Engineer: What is the target, and where on it does the binder sit?

Analyst: The target is the chemotaxis protein CheX from a member of the Planctomycetota, possibly one domain of the full protein. CheX proteins are known as phosphatases acting on the chemotaxis signalling protein CheY. The site is built mostly from helices. It has an oily part, with M23, L74, L75 and M96, and an acidic part, with E84, E85, D88 and E92. Near M96 lie the small residues G99, A100 and A103, with K104 beside them. T18, V19 and T22 form another edge, and the loop residues S76 and T77 complete the site.

Engineer: The binder is a nanobody, and both chains are numbered sequentially from the first residue shown. These are the starting sequences.
Target, CheX: MPPLDVTTVNPFVESLSTVFTTMLSLKPTRLRARAACATDRRALTSLIGISGRFSGVVALRFPPETAKNLAERLLSTEVPDDSEEIADAIAELANMVAGAAKAKFNSDPPLALGLPTVVDGAGYRMHMTQQTHWLEVPYESEAGSFSLELAFGVNEEQP
Starting nanobody: EVQLVESGGGLVQAGGSLRLSCAASGSTSNIAFRRWYRQAPGKQRELVASITRNGRGFYVDSVKGRFTISRDNAENTLYLQMNSLKPEDTAVYYCWDLVLTAPLSHYWGQGTQVTVSS

In silico complex, binder last:
Amino acid sequence: MPPLDVTTVNPFVESLSTVFTTMLSLKPTRLRARAACATDRRALTSLIGISGRFSGVVALRFPPETAKNLAERLLSTEVPDDSEEIADAIAELANMVAGAAKAKFNSDPPLALGLPTVVDGAGYRMHMTQQTHWLEVPYESEAGSFSLELAFGVNEEQP
Amino acid sequence: EVQLVESGGGLVQAGGSLRLSCAASGSTSNIAFRRWYRQAPGKQRELVASITRNGRGFYVDSVKGRFTISRDNAENTLYLQMNSLKPEDTAVYYCWDLVLTAPLSHYWGQGTQVTVSS
């Protein structure tokens, strides 16, 4: 998987660190990257499609308690369980991470980002039309654990 | 670079209303997340409200139901409608923009004074 080397992954990892420090006053601990696996635990996942020189998906996956804690940090107020405020907050976090990472590539033309999609569920698997492996970068933080997930295809100029 | 200029502050009696504006100029295409902060004399600057790219507003408890944040993306202008003002709302109000650049950038306005008399 040539697109998932250090030069492709690092902009997202760096951007996550900067966004979380700047917006949430958190410095999550990055854990060892691994192949993403399906899980049957409920999660809220914010996904953004990327197209251009590479095509793929970036996602942030949160256990529900983590998503709520992060939403409350971003918004500086309590929010109800399972609220639209939580979904909107994690969508905005994904947009910030992906947008800042996009700027680091400095490509011409720039990479194109889709709008965030938030999935709330359990037991689902994500597939791309091309055979790609999802890379998971797990994190731990005071607000809970979560993951950054990345998948980029080799041949993505025309999705 | 982005430049932010607030306007609309002033003196108002308790129970009154004000509408603050924040005009953004410069390289505004990558403005994503926007906020209002305020700073009362002798206190730390505090968050008041946030608005996402799609226009959903979020508020700290002390202003919920009284303040409304909104944005006009075509005009690159951020608004704060402040109703039912209280003396404790007296502060300098600042707009703040996150801009999705490398490195990540944020910008502050110069501030506009709001004074609520009893």
């Amino acid at each position: 998987m040539p697109p998932l080397d250090v030069t492709t992954v690092n902009p997202f990892v760096e951007s996550l660190s900067t966004v979380f420090t700047t917006m949430l006053s958190l410095k999550p601990t990055r854990l060892r990257a691994r192949a993403a696996c399906a899980t049957d635990r409920r999660a809220l996942t914010s996904l953004i499609g990327i197209s251009g020189r590479f095509s793929g998906v970036v996602a942030l996956r949160f256990p529900p308690e983590t998503a709520k804690n992060l939403a409350e940090r971003l918004l500086s107020t309590e929010v109800p369980d399972d609220s639209e405020e939580i979904a909107d907050a994690i969508a905005e976090l994904a947009n910030m991470v992906a947008g800042a990472a996009k700027a680091k590539f400095n490509s011409d033309p720039p990479l194109a980002l889709g709008l965030p999609t938030v999935v709330d569920g359990a037991g689902y698997r994500m597939h791309m039309t091309q055979q790609t492996h999802w890379l998971e970068v797990p994190y731990e933080s005071e607000a809970g654990s979560f993951s950054l997930e990345l998948a980029f295809g080799v041949n993505e100029e025309q999705p | 670079e982005v430049q932010l200029v607030e306007s609309g502050g002033g003196l108002v009696q308790a129970g009154g209303s004000l509408r603050l504006s924040c005009a953004a100029s410069g390289s505004t295409s990558n403005i994503a997340f926007r906020r209002w902060y305020r700073q009362a004399p002798g206190k730390q600057r505090e968050l008041v409200a946030s608005i996402t790219r799609n226009g959903r507003g979020f508020y700290v408890d002390s202003v919920k139901g009284r303040f409304t944040i909104s944005r006009d993306n075509a005009e690159n202008t951020l608004y704060l409608q402040m109703n039912s003002l209280k003396p404790e709302d007296t502060a300098v109000y600042y707009c703040w923009d996150l801009v999705l650049t490398a490195p990540l950038s944020h910008y502050w306005g110069q501030g506009t004074q709001v004074t609520v008399s009893s």

Analyst: One caution covers everything that follows: nobody has made or tested any of these nanobodies, and both the structures and the effects on binding are computed. Each candidate carries one replacement on the running best, and a replacement is carried forward only if its candidate scores above that design.

Engineer: Begin in CDR3 of the binder, with T101A. What does trading threonine for alanine do?

Analyst: The candidate scores above the starting design, so A101 is carried forward. T101 has only a faint touch on the target's A100 and A103, and A101 has the same. The contacts therefore don't explain the gain. One possible reason is that a smaller, less polar side chain suits a spot beside two alanines.

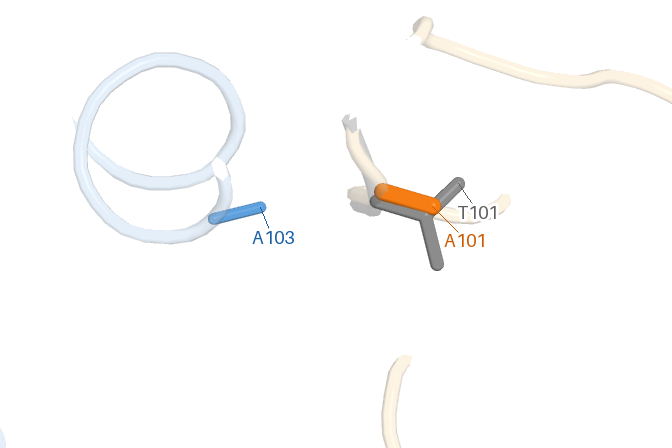
Close-up of T101A, with the old side chain in gray, the new one in orange and target residue A103 in blue. Here and below, any dashes link polar atoms that lie close in one sampled model; the text goes by what most predictions agree on, which may be fewer bonds.

Engineer: The next position along is also alanine. What about A102L, which puts a much larger oily side chain there?

Analyst: It is predicted to weaken binding by a large margin, and A102 stays. In the running best, A102 rests against the target's A103 and K104. With L102, the model gives no trustworthy placement for the binder, so no new contacts can be read. The likely problem is size: leucine may need more room than this spot offers.

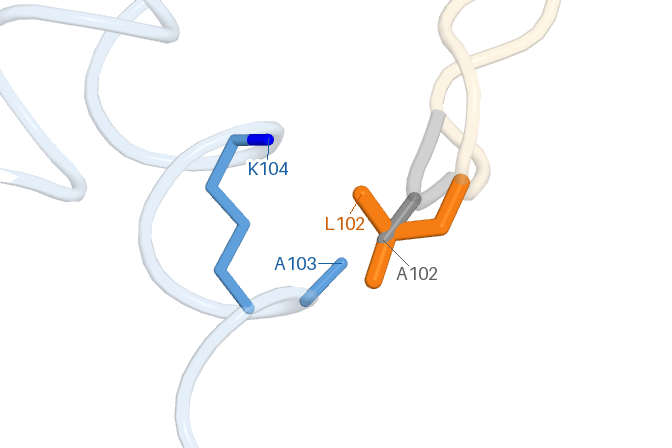
Close-up of A102L, with target residues A103 and K104.

Engineer: Now the opposite kind of change, L104A, which shrinks a leucine further along CDR3.

Analyst: This candidate is computed to be strongly unfavorable, so L104 remains. That leucine lies against the target's T18, V19 and T22. Once it is cut back to alanine, the predicted placement is no longer reliable. Alanine is oily too, but probably too small to cover the same surface.

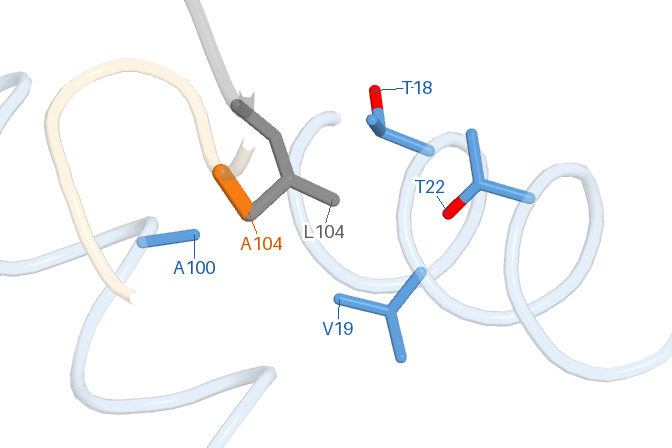
Close-up of L104A, with target residues T18, V19, T22 and A100.

Engineer: L100I keeps both the size and the oily character of the side chain. Is the swap neutral?

Analyst: Far from it: the candidate scores well below the running best, which keeps L100. The leucine covers the target's M96 and G99. I100 still touches G99 and picks up A100, but loses M96. The two side chains are equally large and differ only in where they branch, so shape is the probable cause, with the lost M96 contact as its visible sign.

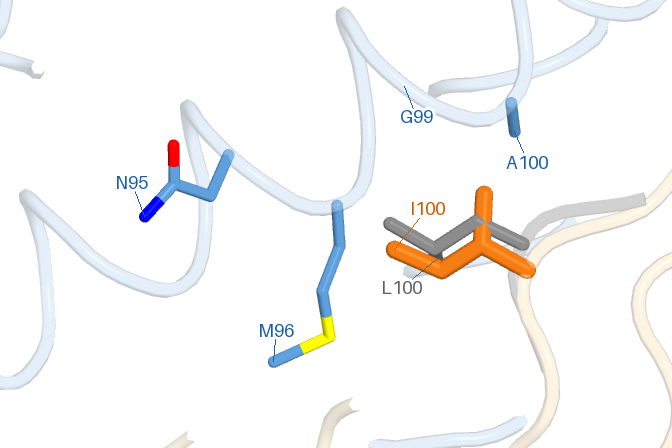
Close-up of L100I, with target residues N95, M96, G99 and A100.

Engineer: Move to CDR2. F58Y adds a hydroxyl to an aromatic ring.

Analyst: That replacement is predicted to strengthen binding, and Y58 joins the running best. F58 sits against the target's L75 and E85. Y58 keeps both contacts and adds a hydrogen bond to D88. Elsewhere on the binder, N54 gains a hydrogen bond to D88 and R56 a salt bridge with E85, while D61 loses its hydrogen bond to T77. A plausible reading is that the ring still serves the oily contact while the hydroxyl gives the acidic side a polar partner.

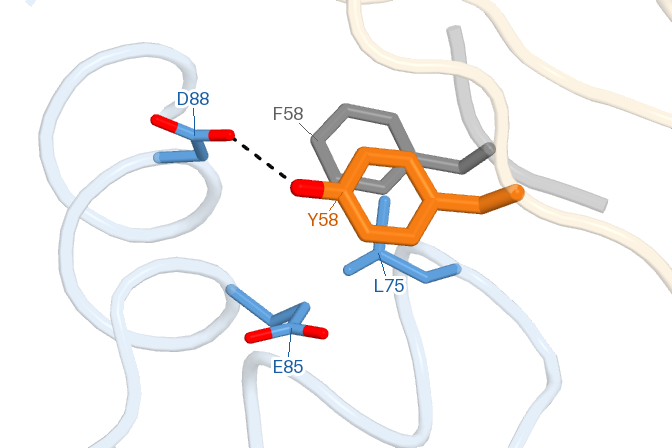
Close-up of F58Y, with target residues L75, E85 and D88.

Engineer: Back to position 104. If alanine is too small, what does a large aromatic do, as in L104Y?

Analyst: L104Y is computed to be much less favorable than the running best, and the leucine stays again. The model finds no dependable placement for this candidate, so the fate of the contacts with T18, V19 and T22 is unknown. Tyrosine is bulkier than leucine and carries a polar group, and either feature could be at fault.

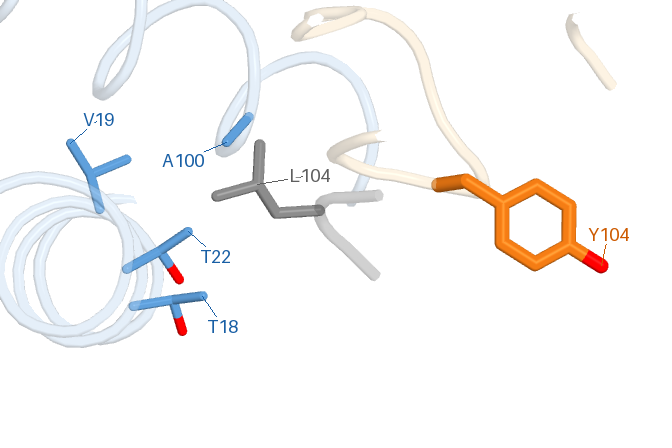
Close-up of L104Y, the variant laid onto the earlier design's pose, with target residues T18, V19, T22 and A100.

Engineer: And L104S, which is small and polar?

Analyst: It too falls far below the running best, and L104 is kept. Again the predicted placement can't be trusted. Serine lacks leucine's oily bulk, which is probably what the surface around V19 calls for. Alanine, serine and tyrosine have now all been tried here, and each departs from a mid-sized, purely oily side chain in its own way.

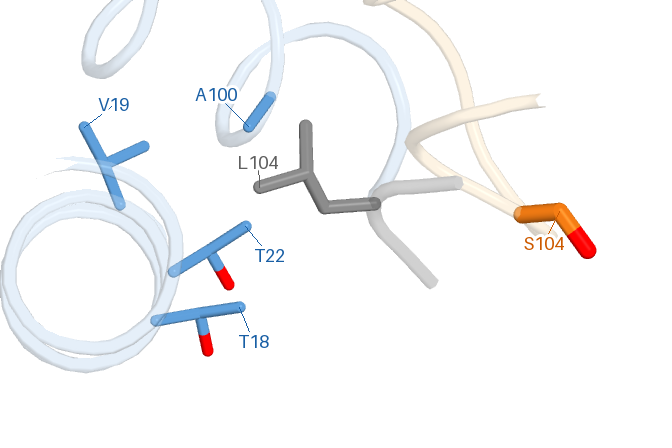
Close-up of L104S, the variant laid onto the earlier design's pose, with target residues T18, V19, T22 and A100.

Engineer: Position 101 now holds alanine. Does A101L find more to hold on to?

Analyst: No. The candidate is predicted to weaken binding greatly, so A101 stays. The larger side chain gains nothing: L101 has only a slight touch on the target's A103, and the one on A100 is gone. In CDR2, the backbone hydrogen bond from R53 to E92 and the hydrogen bond from N54 to D88 both disappear. Perhaps the added bulk shifts the binder slightly, which would account for losses so far from the replacement.

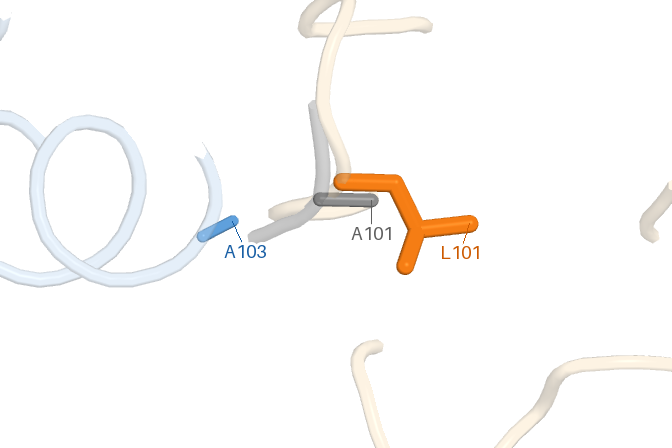
Close-up of A101L, with target residue A103.

Engineer: In CDR1, R35I replaces a charged side chain with an oily one, near the target's M23 and L74. Does that suit the neighborhood?

Analyst: It scores far below the running best, which retains R35. The arginine side chain hydrogen-bonds to the backbone of the target's L74. Isoleucine can't form such a bond, and the model offers no reliable placement for the candidate. The lost polar contact is the likeliest reason, even with oily residues close by.

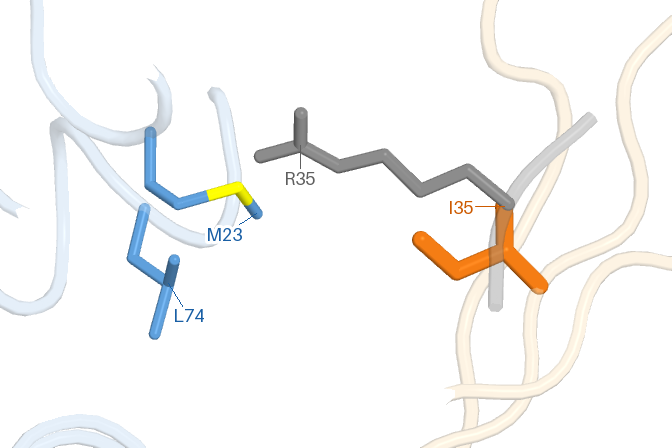
Close-up of R35I, with target residues M23 and L74.

Engineer: If leucine fails at 101, try going smaller with A101G.

Analyst: This is computed to be strongly unfavorable as well, and A101 remains. G101 keeps the same faint touch on the target's A100 and A103 that alanine has. The one recorded loss is elsewhere, where the binder's K64 gives up its hydrogen bond to T77. That seems too little to explain so large a drop, so the cause stays open.

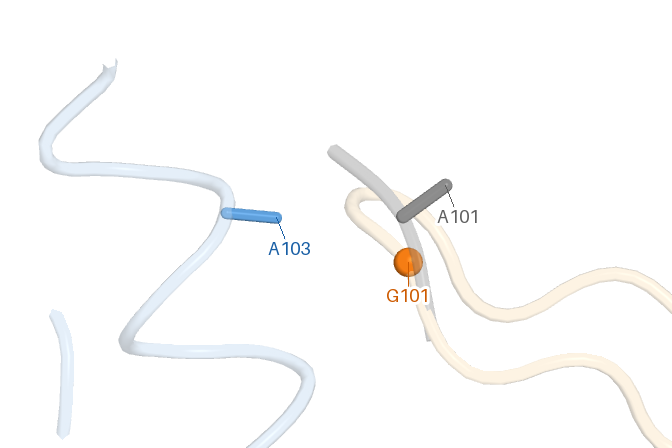
Close-up of A101G, with target residue A103.

Engineer: R56S removes a positive charge from CDR2. How much does that charge matter?

Analyst: A great deal, according to the prediction: the candidate is expected to bind much more weakly, and R56 stays. The arginine forms salt bridges with the target's E84, E85 and D88. S56 keeps just a slight touch on D88. Serine is short and uncharged, so it can't answer a cluster of negative charges, which is the probable reason for the fall.

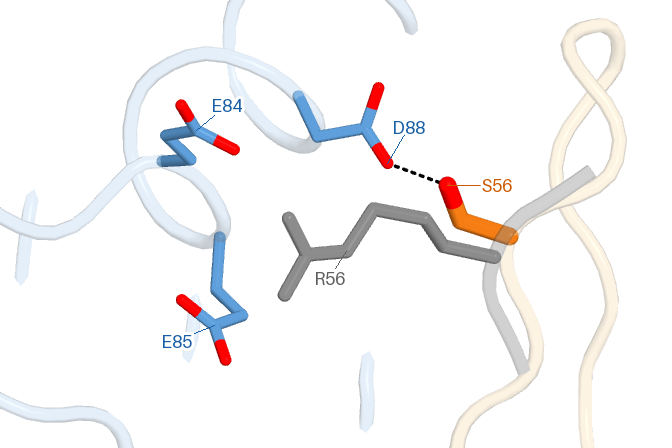
Close-up of R56S, with target residues E84, E85 and D88.

Engineer: Then R53S looks like a similar loss of charge, also in CDR2.

Analyst: The result differs: the candidate scores above the running best, and S53 is carried forward. R53 lies against the target's E92, bonds to it through its backbone and hydrogen-bonds to N95. S53 keeps the backbone bond and the one to N95, and its side chain adds a hydrogen bond to E92. Unlike R56, R53 has no salt bridge to lose. A small polar side chain may simply meet these two polar residues with less bulk.

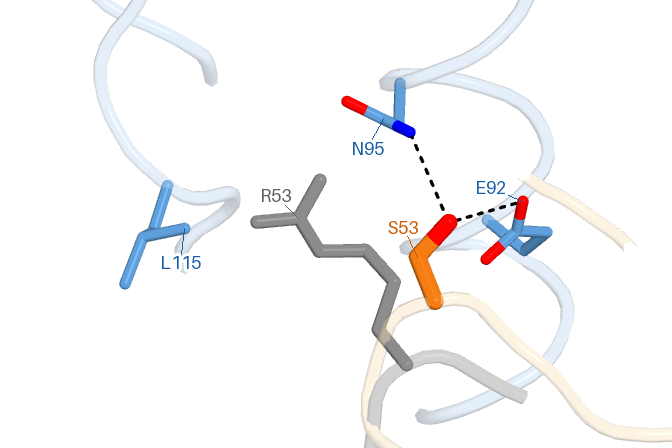
Close-up of R53S, with target residues E92, N95 and L115.

Engineer: What happens with L98P, in the middle of CDR3?

Analyst: It is predicted to weaken binding severely, so L98 stays. The leucine covers the target's M23 and M96, while P98 reaches only M96. The neighboring L100 also loses its contacts with N95, M96 and G99. Proline is stiffer than leucine and may reshape the loop, which would fit damage that spreads beyond the replaced residue.

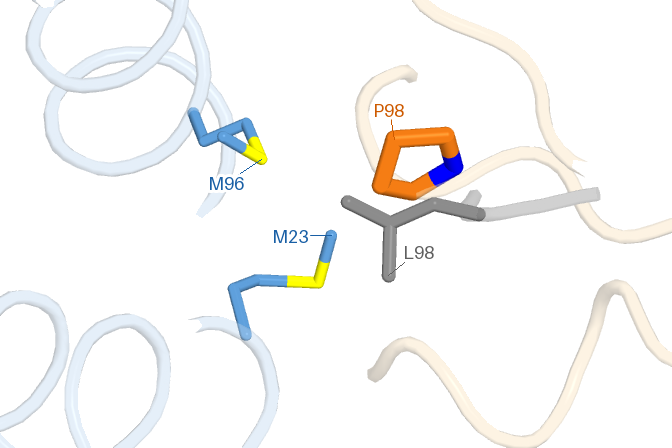
Close-up of L98P, with target residues M23 and M96.

Engineer: Return to position 58, this time with Y58N. Is a polar group enough without the ring?

Analyst: Not by this prediction. The candidate scores below the running best, a plain drop rather than a severe one, and Y58 is kept. N58 still touches the target's L75 but loses E85 and the hydrogen bond to D88. R56 gains a salt bridge with D88, yet T52 loses both its hydrogen bond to that residue and its contact with it. Asparagine is smaller and has no aromatic ring, so it probably covers less of the surface.

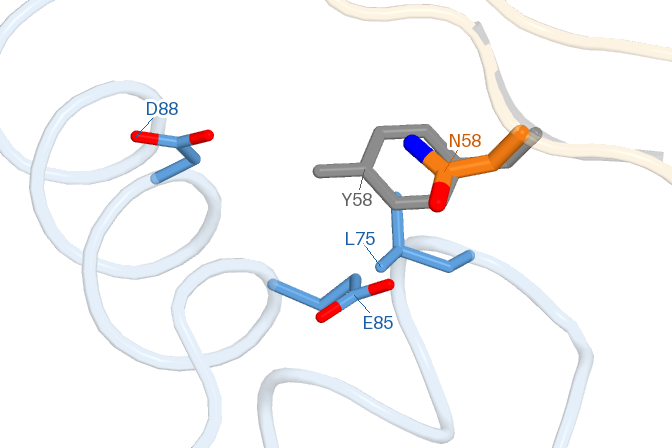
Close-up of Y58N, with target residues L75, E85 and D88.

Engineer: R35M offers a long, flexible, uncharged side chain in CDR1. Can length stand in for charge?

Analyst: Apparently not: the candidate is computed to be far less favorable, and R35 remains. M35 makes no lasting contact with the target, and the hydrogen bond to the backbone of L74 is gone. L100 also loses its contact with N95. As with isoleucine, the missing polar group is the likely cause.

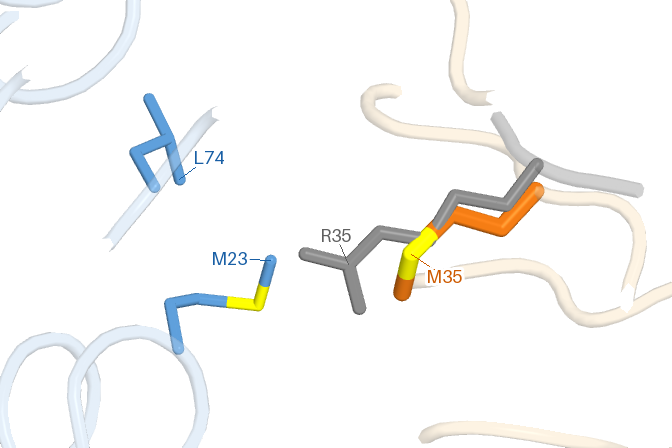
Close-up of R35M, with target residues M23 and L74.

Engineer: And L100Y, which puts an aromatic ring where isoleucine failed?

Analyst: It scores below the running best, though less drastically than isoleucine did, and L100 is retained. Y100 keeps the contacts with the target's N95, M96 and G99 and even adds a hydrogen bond to E92. The costs appear nearby, where T52 loses its contact with E92 and L104 its contact with T22. The larger ring may push these neighbors out of place.

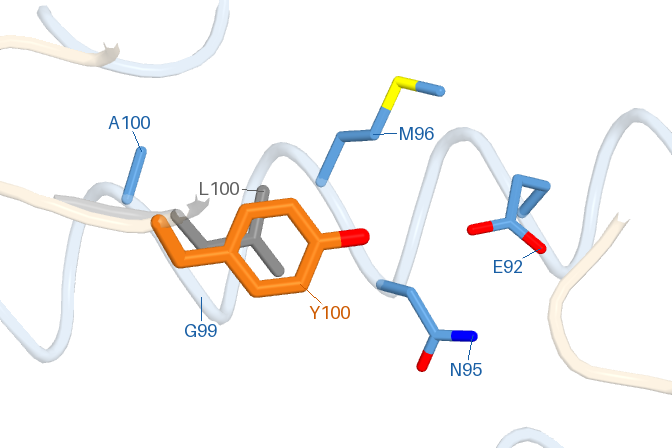
Close-up of L100Y, with target residues E92, N95, M96, G99 and A100.

Engineer: Which design stands as the overall best, and how does it compare with the start?

Analyst: It is the nanobody carrying T101A, F58Y and R53S, and it is computed to be far more favorable than the starting design. The model is confident in its predicted interface.
Final nanobody: EVQLVESGGGLVQAGGSLRLSCAASGSTSNIAFRRWYRQAPGKQRELVASITSNGRGYYVDSVKGRFTISRDNAENTLYLQMNSLKPEDTAVYYCWDLVLAAPLSHYWGQGTQVTVSS

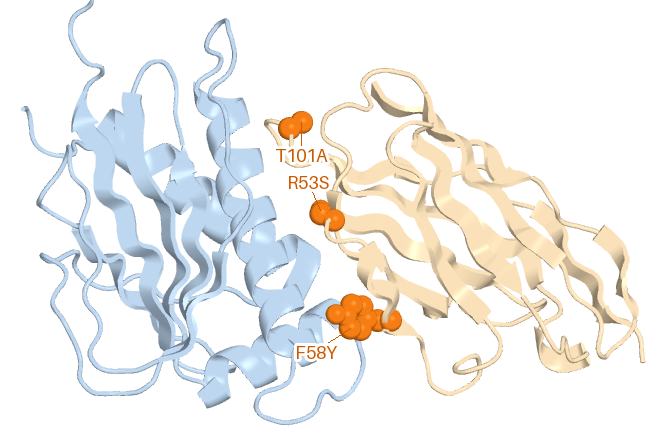
The whole final complex, with the target in pale blue, the binder in pale orange and the side chains that differ from the start as orange spheres.

Engineer: What does this target want from a binder?

Analyst: The predictions favor leucines in CDR3 for the oily part of the site. L98 covers M23 and M96, L100 covers N95, M96 and G99, and L104 covers T18, V19 and T22. No replacement tried at these positions helps, and even the close relative isoleucine fails at 100. Between them, positions 101 and 102 favor alanine: leucine is strongly disfavored at both, and glycine at 101.

The acidic part favors a positive charge at 56, facing E84, E85 and D88. Position 58 does best with an aromatic ring that also carries a hydroxyl, so that it covers L75 and E85 and bonds to D88. At 53, a small polar side chain beside E92 and N95 is preferred to arginine, so positive charge isn't favored everywhere near the acids. R35 should keep its hydrogen bond to the backbone of L74, since neither oily substitute holds up.

What to avoid, then, is extra bulk at 101 and 102, trimming or added polarity at 104, proline at 98, and the loss of the polar side chain at 35 or the charge at 56. The preference for alanine at 101 is the least understood of these lessons, because the contacts there hardly change.